Student: How does a nanobody grip a surface that mixes positive charges, small polar groups and hydrophobic side chains? That is the problem at this site on an HTH arsR-type domain-containing protein from Lactobacillales.

The target: MNYDELSDVLKVIADPNRLKILELISCEGLKACEILENFHFSQPTLSYHMKLLYSSGLVHKSRQGRWIFYRLNDQRVDQVKEMFQQVFGADQSRCLCQEIRLQEAER

The starting nanobody: QVQLQESGGGLVQAGGSLRLSCAASGSIVSKNDNGWYRQAPGKEREFVATIRFLNYTEYADSVKGRFTISRDNAKNTVYLQMNSLKPEDTAVYYCAVIEQSDDLGLDDTYYWGQGTQVTVSS

Structure prediction before any mutation:
């Protein structure tokens, strides 16, 4: 488990506006102007959010005419879901706390 | 002014390895997306690998499993580890820094290095 990687992505997701953006584009992608219509903030504010989402790998972007088009990166989303689930012991056959206790006993 | 300098190219036998480095001026590696591209004679420059600002990596299908992009923010340097090299990997390799646009209607800005030659002989 790469805790630093997971923490960085979760910090990006931990924002009401970015959660709403991710939900808005979850079925199909949207142009930047279409995303902006769902908010009361400015284009520079949207640009800030989209930069974080893109930089974390959660979205893909491409040029469609005059506008940037954003869509979910489904592979990355699935990867993040799996990492997050591992923190809560989703795989009972490999318990991290047992591995830590074995390591401490061997000291 | 963005300045990028590649190094680590050379002649290598097929199946061999090389590690390319790209030293950048200032702190631009840690603040931007970074990439490697290549151009063989008579061909267009093609994508090889990227590492985004928050460390998400992508690779061209032709290099997946053989090449690894990484960076060292303290040295402001981007690396490309190339293993299991093939003659078709022969090209000039270019480092890129990709500054995401502040304007959602404009393209990102690419800054390029001068390139380093990689030649893979059979």
């Amino acid at each position: 488990m790469n805790y630093d990687e997971l923490s960085d992505v979760l910090k990006v997701i931990a924002d009401p506006n970015r959660l709403k953006i991710l939900e808005l584009i979850s079925c199909e992608g949207l142009k930047a102007c279409e995303i902006l219509e769902n908010f009361h903030f400015s284009q520079p504010t949207l640009s800030y959010h989209m930069k974080l989402l893109y930089s974390s790998g959660l979205v893909h972007k491409s040029r469609q005419g005059r506008w940037i088009f954003y869509r979910l990166n489904d592979q990355r989303v699935d990867q993040v879901k799996e990492m997050f689930q591992q923190v809560f012991g989703a795989d009972q056959s490999r318990c991290l706390c047992q591995e830590i206790r074995l390591q401490e006993a061997e000291r | 002014q963005v300045q990028l300098q590649e190094s680590g190219g050379g002649l290598v036998q097929a199946g061999g390895s090389l590690r390319l480095s790209c030293a950048a001026s200032g702190s631009i590696v840690s603040k931007n997306d970074n990439g490697w591209y290549r151009q063989a004679p008579g061909k267009e420059r093609e994508f090889v690998a990227t590492i985004r600002f928050l460390n998400y990596t992508e690779y061209a299908d032709s290099v997946k499993g053989r090449f690894t992009i990484s960076r060292d923010n303290a040295k402001n340097t981007v690396y490309l580890q190339m293993n299991s090299l093939k003659p078709e990997d022969t090209a000039v390799y270019y480092c890129a820094v990709i500054e995401q646009s502040d304007d959602l209607g404009l393209d990102d800005t690419y800054y390029w290095g001068q390139g380093t030659q990689v030649t893979v002989s059979s």

Tutor: It has to cover the nonpolar surface while finding partners for any polar groups it buries. All structures and binding effects here are computed, not measured. Numbering runs sequentially along each chain, with no antibody scheme. Each step mutates the template, our best nanobody so far.

Student: What happens with L54D, S101R and D108N?

Tutor: They are predicted to weaken binding greatly. Originally, Leu54 rests against target Ser55 and Ser56, Ser101 makes little contact, and Asp108 forms a salt bridge with target Lys61. The variant cannot be placed reliably, so a cost from burying aspartate or losing that bridge is only a guess.

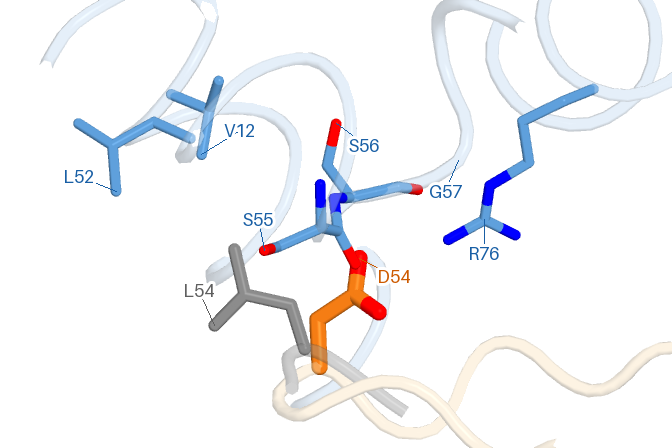
L54D laid onto the earlier pose, with the old side chain gray, the new one orange, and target residues including Ser55 and Ser56 blue. Dashes in these pictures mark polar contacts in a single prediction; some don't hold up in repeat predictions, and the text doesn't count them.

Student: And D33R?

Tutor: It underperforms in silico. Asp33 in CDR1 only grazes target Tyr54, whereas arginine packs against it and hydrogen-bonds to it. However, Gln100 loses its hold on target Tyr54 and Ser55, and Leu106 its backbone bond to target Arg63. The longer side chain may disturb CDR3.

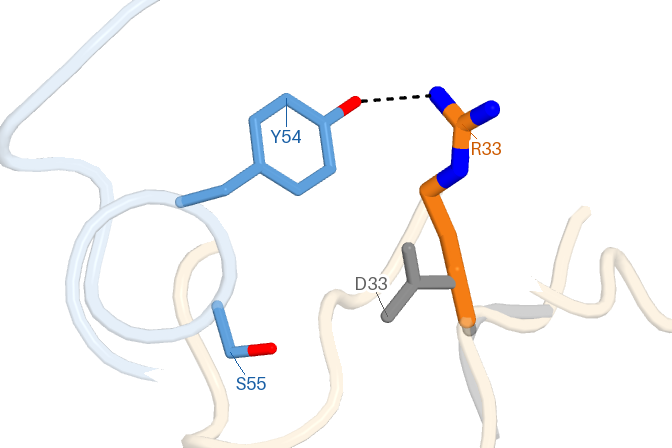
D33R beside target Tyr54 and Ser55.

Student: What does F53M do?

Tutor: It is predicted to improve binding and enters the template. Both side chains lie against target Ser55, but neighbouring Arg52 in CDR2 gains contact with target Gly57 and a hydrogen bond to target His60. Flexible methionine perhaps lets the loop settle better.

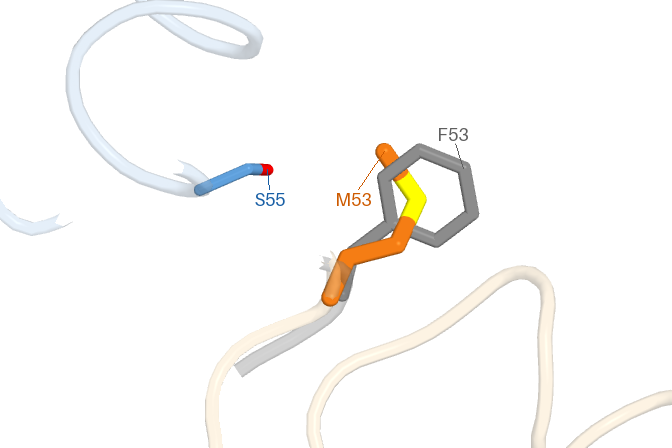
F53M beside target Ser55.

Student: How about L54F with D107E?

Tutor: The pair is inferior by the score. Phe54 reaches target Val12 and Leu52 but gives up target Asp8, while Glu107 keeps aspartate's salt bridge to target Arg63. These contacts do not readily explain the decline.

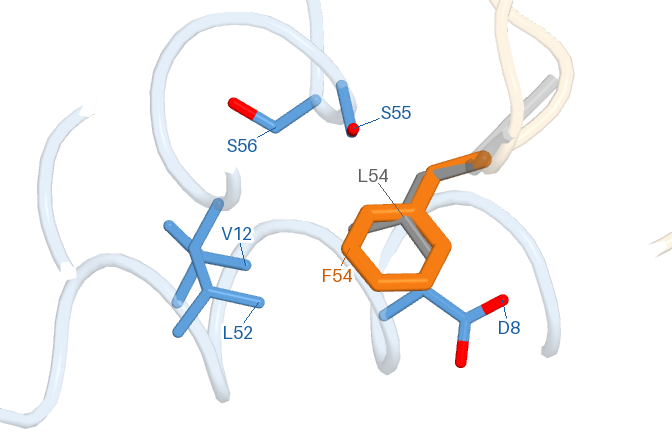
L54F among target Asp8, Val12, Leu52, Ser55 and Ser56.

Student: What follows from E99K, D103T and G105Y?

Tutor: This variant outperforms in silico, so all three carry forward. Position 99 still has no steady contact, 103 remains peripheral, and Tyr105 keeps glycine's backbone bond to target Arg63. Leu104 gains packing with target Trp67 and a backbone bond to target Ile68, although Met53 and Gln100 lose some packing. CDR3 may sit better, but no single mutation can take the credit.

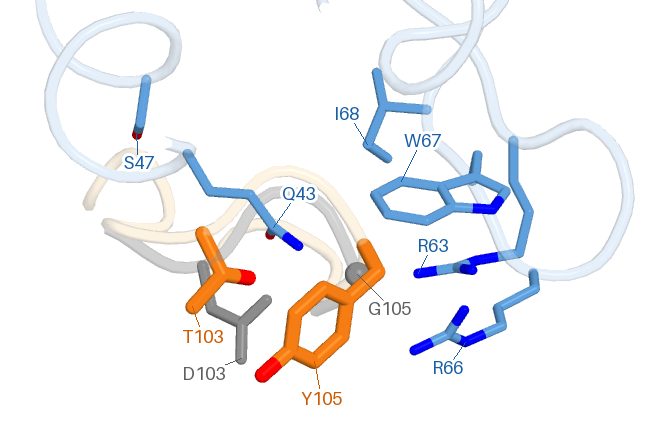
G105Y and D103T near target Gln43, Ser47, Arg63 and Trp67.

Student: And D33N with N55G?

Tutor: They are predicted to boost binding, and both join the template. Neither position makes much contact before or after. Nearby, Met53 regains target Ser55, while Leu54 gains packing with target Asp8 and a backbone bond to target Arg76. Glycine's freedom might help CDR2 turn, though removing the charge at 33 could also matter.

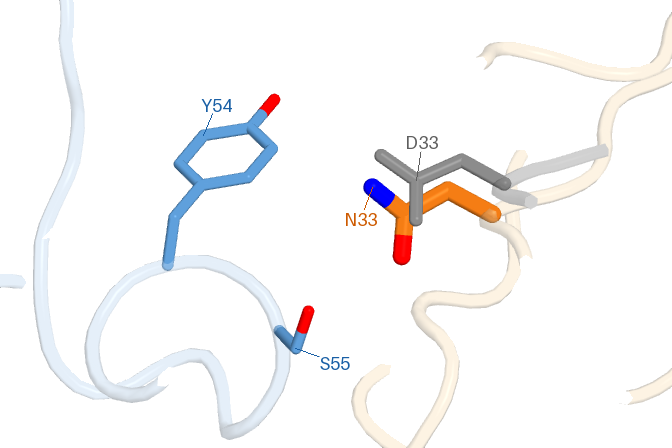
D33N near target Tyr54 and Ser55.

Student: What comes of R52Q and L54H?

Tutor: They are predicted to impair binding severely. Arg52 hydrogen-bonds to target His60 and to the backbone of target Tyr54 and Val59; the shorter glutamine makes none of these bonds. His54 preserves leucine's packing but loses the backbone bond to target Arg76. The missing hydrogen bonds are a plausible cause.

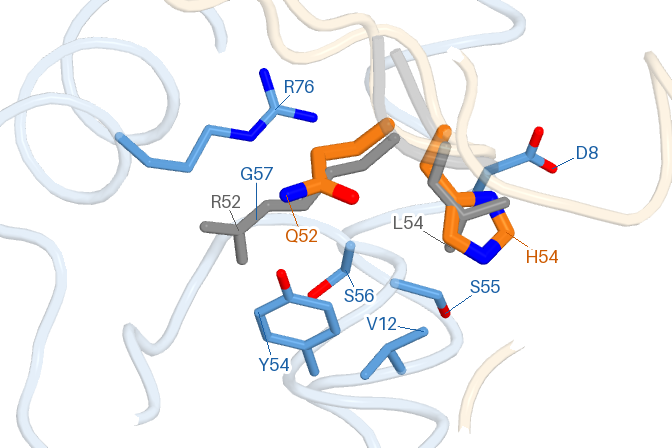
R52Q and L54H near target Asp8, Tyr54, Ser55 and Arg76.

Student: What about R52F, L54R and Q100F?

Tutor: The combination underperforms in silico. Arg54 gains a salt bridge to target Asp8, and both phenylalanines find surfaces to lie against. Their rings, however, cannot reproduce the side-chain hydrogen bonds of Arg52 or those of Gln100 to target Lys51, Ser55 and Lys61. Packing seems a poor substitute here.

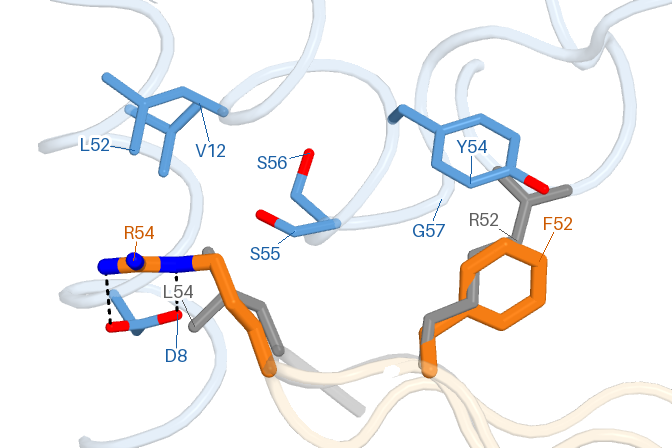
R52F and L54R near target Asp8, Val12, Ser55 and Gly57.

Student: How do L104F and L106M fare?

Tutor: Predicted binding is about unchanged. Phe104 occupies leucine's patch of target Ala32, Gln43, Leu46 and Ser47 and extends to target Met50 and Tyr70, but loses the backbone bond to target Ile68. Backbone bonding to target Arg63 passes from Tyr105 to Phe104 and Met106. The template stays.

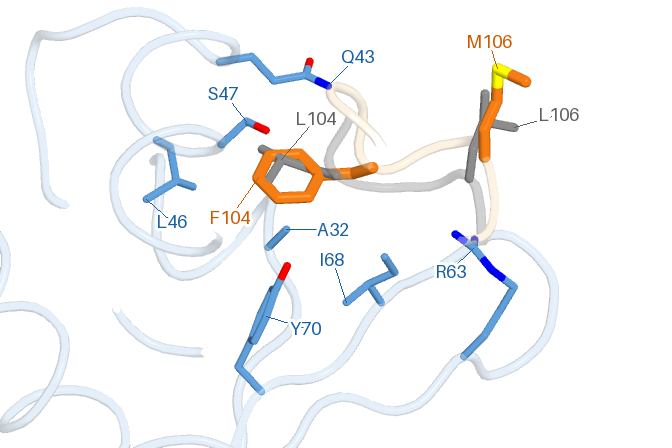
L104F and L106M near target Ala32, Leu46, Arg63 and Tyr70.

Student: And L104F alone?

Tutor: It is also level by the score, so leucine remains. The same exchange of backbone bonds appears, now with Leu106, suggesting that methionine contributes little. The patch accommodates a larger hydrophobic group without apparently rewarding it.

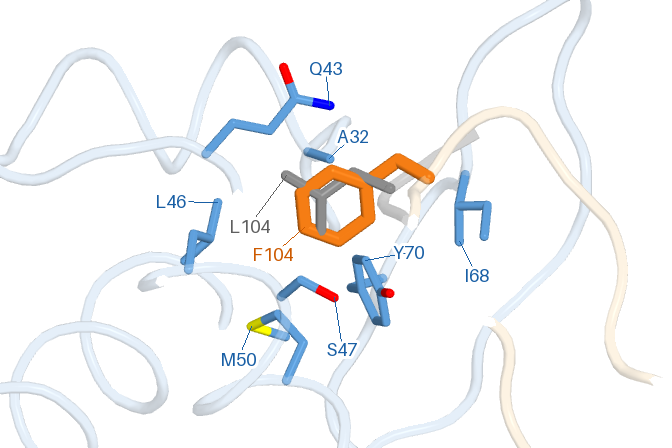
L104F among target Ala32, Leu46, Met50, Ile68 and Tyr70.

Student: What does the step with L106F and D108F give?

Tutor: A design far inferior by the score. Position 106 still just brushes target Arg63. Phe108 lies against target Tyr54 and Lys61 but cannot form aspartate's salt bridge, and the bridge from Asp107 to target Arg63 disappears too. This basic patch probably needs acidic partners.

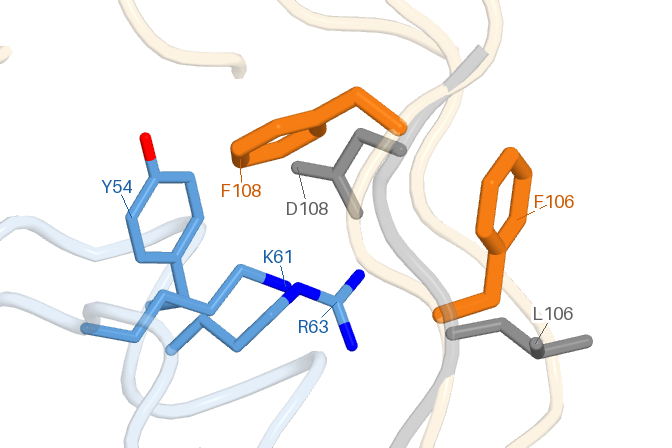
D108F and L106F near target Tyr54, Lys61 and Arg63.

Student: How about Y56G with D107E?

Tutor: They are predicted to diminish binding. Tyr56 spreads across target Gly57, Asn73, Gln75, Arg76 and Gln79, hydrogen-bonding to Asn73 and Gln75, and glycine leaves that surface largely uncovered. Glu107 touches target Arg63, this time without a salt bridge. Either loss could contribute.

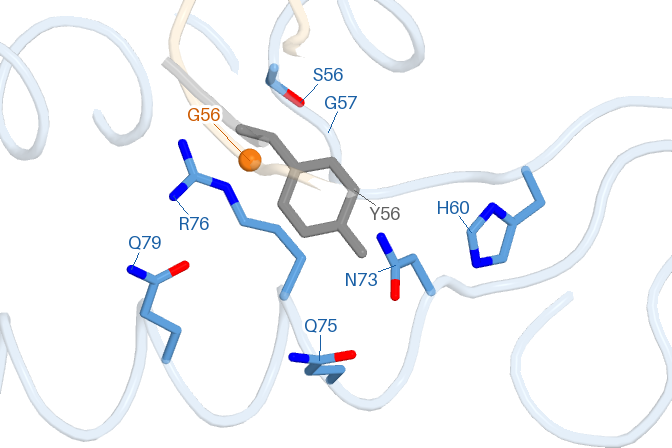
Y56G near target Gly57, Asn73, Gln75, Arg76 and Gln79.

Student: And N33L with L106I?

Tutor: This pair underperforms in silico. Leu33 contacts target Tyr54 more fully than asparagine does, while position 106 remains marginal. Gln100 loses its hydrogen bond to target Lys61. As with D33R, a bulkier residue at 33 may unsettle that glutamine.

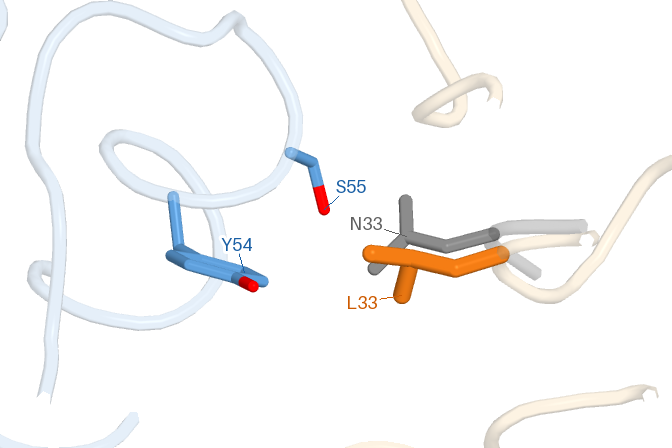
N33L beside target Tyr54 and Ser55.

Student: What happens with L54I, G55D and Y105K?

Tutor: Together they are predicted to weaken binding. Ile54 keeps leucine's contacts, but Asp55 puts a negative charge beside target Glu5, where glycine has none. Lys105 leans on target Arg66 and Trp67 and lacks tyrosine's backbone bond to target Arg63. Charge repulsion and that lost bond are both reasonable suspects.

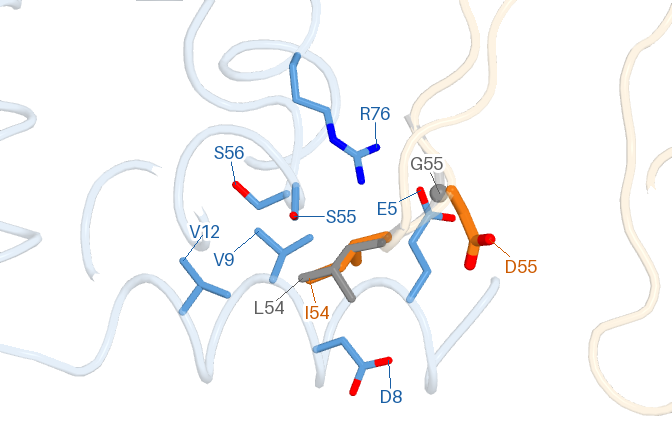
L54I and G55D near target Glu5, Asp8, Ser55 and Arg76.

Student: What about R52F, Y56D and L104I?

Tutor: The variant underperforms heavily in silico. It replaces the hydrogen-bonding Arg52, the broad ring of Tyr56 and the well-packed Leu104 at once. No dependable bound arrangement emerges, so the loss cannot be traced to particular contacts.

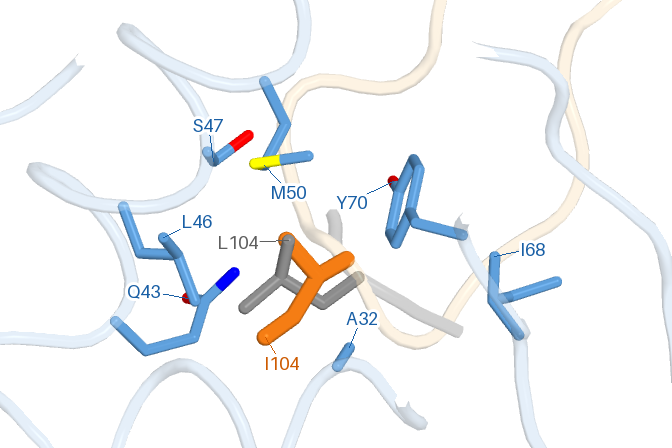
L104I with target Ala32, Gln43, Leu46 and Ser47.

Student: And R52K with E58P?

Tutor: They are predicted to diminish binding sharply. Lys52 keeps the charge and a hydrogen bond to target Tyr54, but misses target Val59 and His60. Glu58 hardly engages the target and Pro58 makes no lasting contact, while Leu54 and Tyr56 also lose bonds. Arginine's forked end may matter beyond its charge, or proline may distort the backbone.

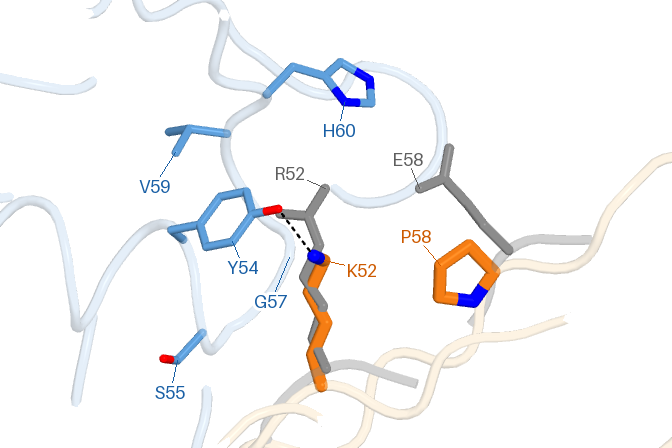
R52K and E58P near target Tyr54, Val59 and His60.

Student: How do E58L and Q100E fare?

Tutor: They are far inferior by the score. Leu58 loses glutamate's faint contact with target His60. Glu100 gains a salt bridge to target Lys61 but loses glutamine's bonds to target Ser55 and the Lys51 backbone, and Tyr56 sheds some packing. Glutamine can donate hydrogen bonds as well as accept them, which may matter here, though the two mutations are not separated.

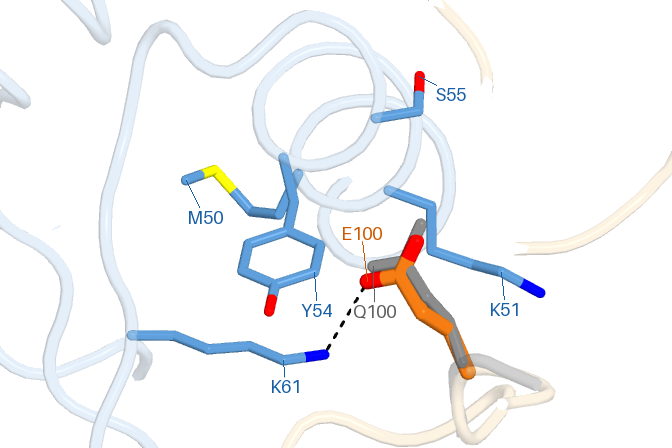
Q100E among target Lys51, Tyr54, Ser55 and Lys61.

Student: Which design comes out best overall?

Tutor: The template carrying D33N, F53M, N55G, E99K, D103T and G105Y. It is far superior to the start by the score, and its interface is predicted with confidence.

Its sequence: QVQLQESGGGLVQAGGSLRLSCAASGSIVSKNNNGWYRQAPGKEREFVATIRMLGYTEYADSVKGRFTISRDNAKNTVYLQMNSLKPEDTAVYYCAVIKQSDTLYLDDTYYWGQGTQVTVSS

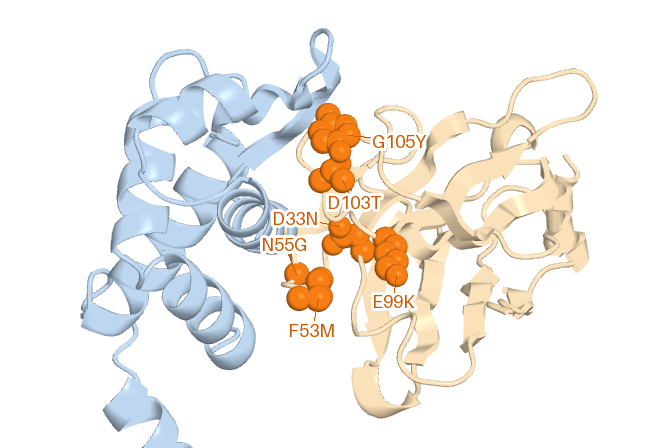
The whole final complex, with the target pale blue, the binder pale orange, and side chains that differ from the start as orange spheres.

Student: So what does this target want from a binder?

Tutor: In CDR2, the predictions favor Arg52 for hydrogen bonds to the target's backbone and His60, flexible Met53 and aliphatic Leu54 against target Ser55, and aromatic Tyr56 across target Asn73 to Gln79. In CDR3, they favor an amide at 100, leucine or phenylalanine at 104, and backbone bonding to target Arg63. Asp102, Asp107 and Asp108 supply acidic partners for target Lys51, Arg63 and Lys61, respectively.

The predicted gains come from mutations around these anchors, which themselves stay unchanged. The predictions argue against bulk at 33, an acid beside target Glu5, and trading hydrogen bonds or salt bridges for extra packing. Most mutations come in groups, so preferences at single positions remain inferences.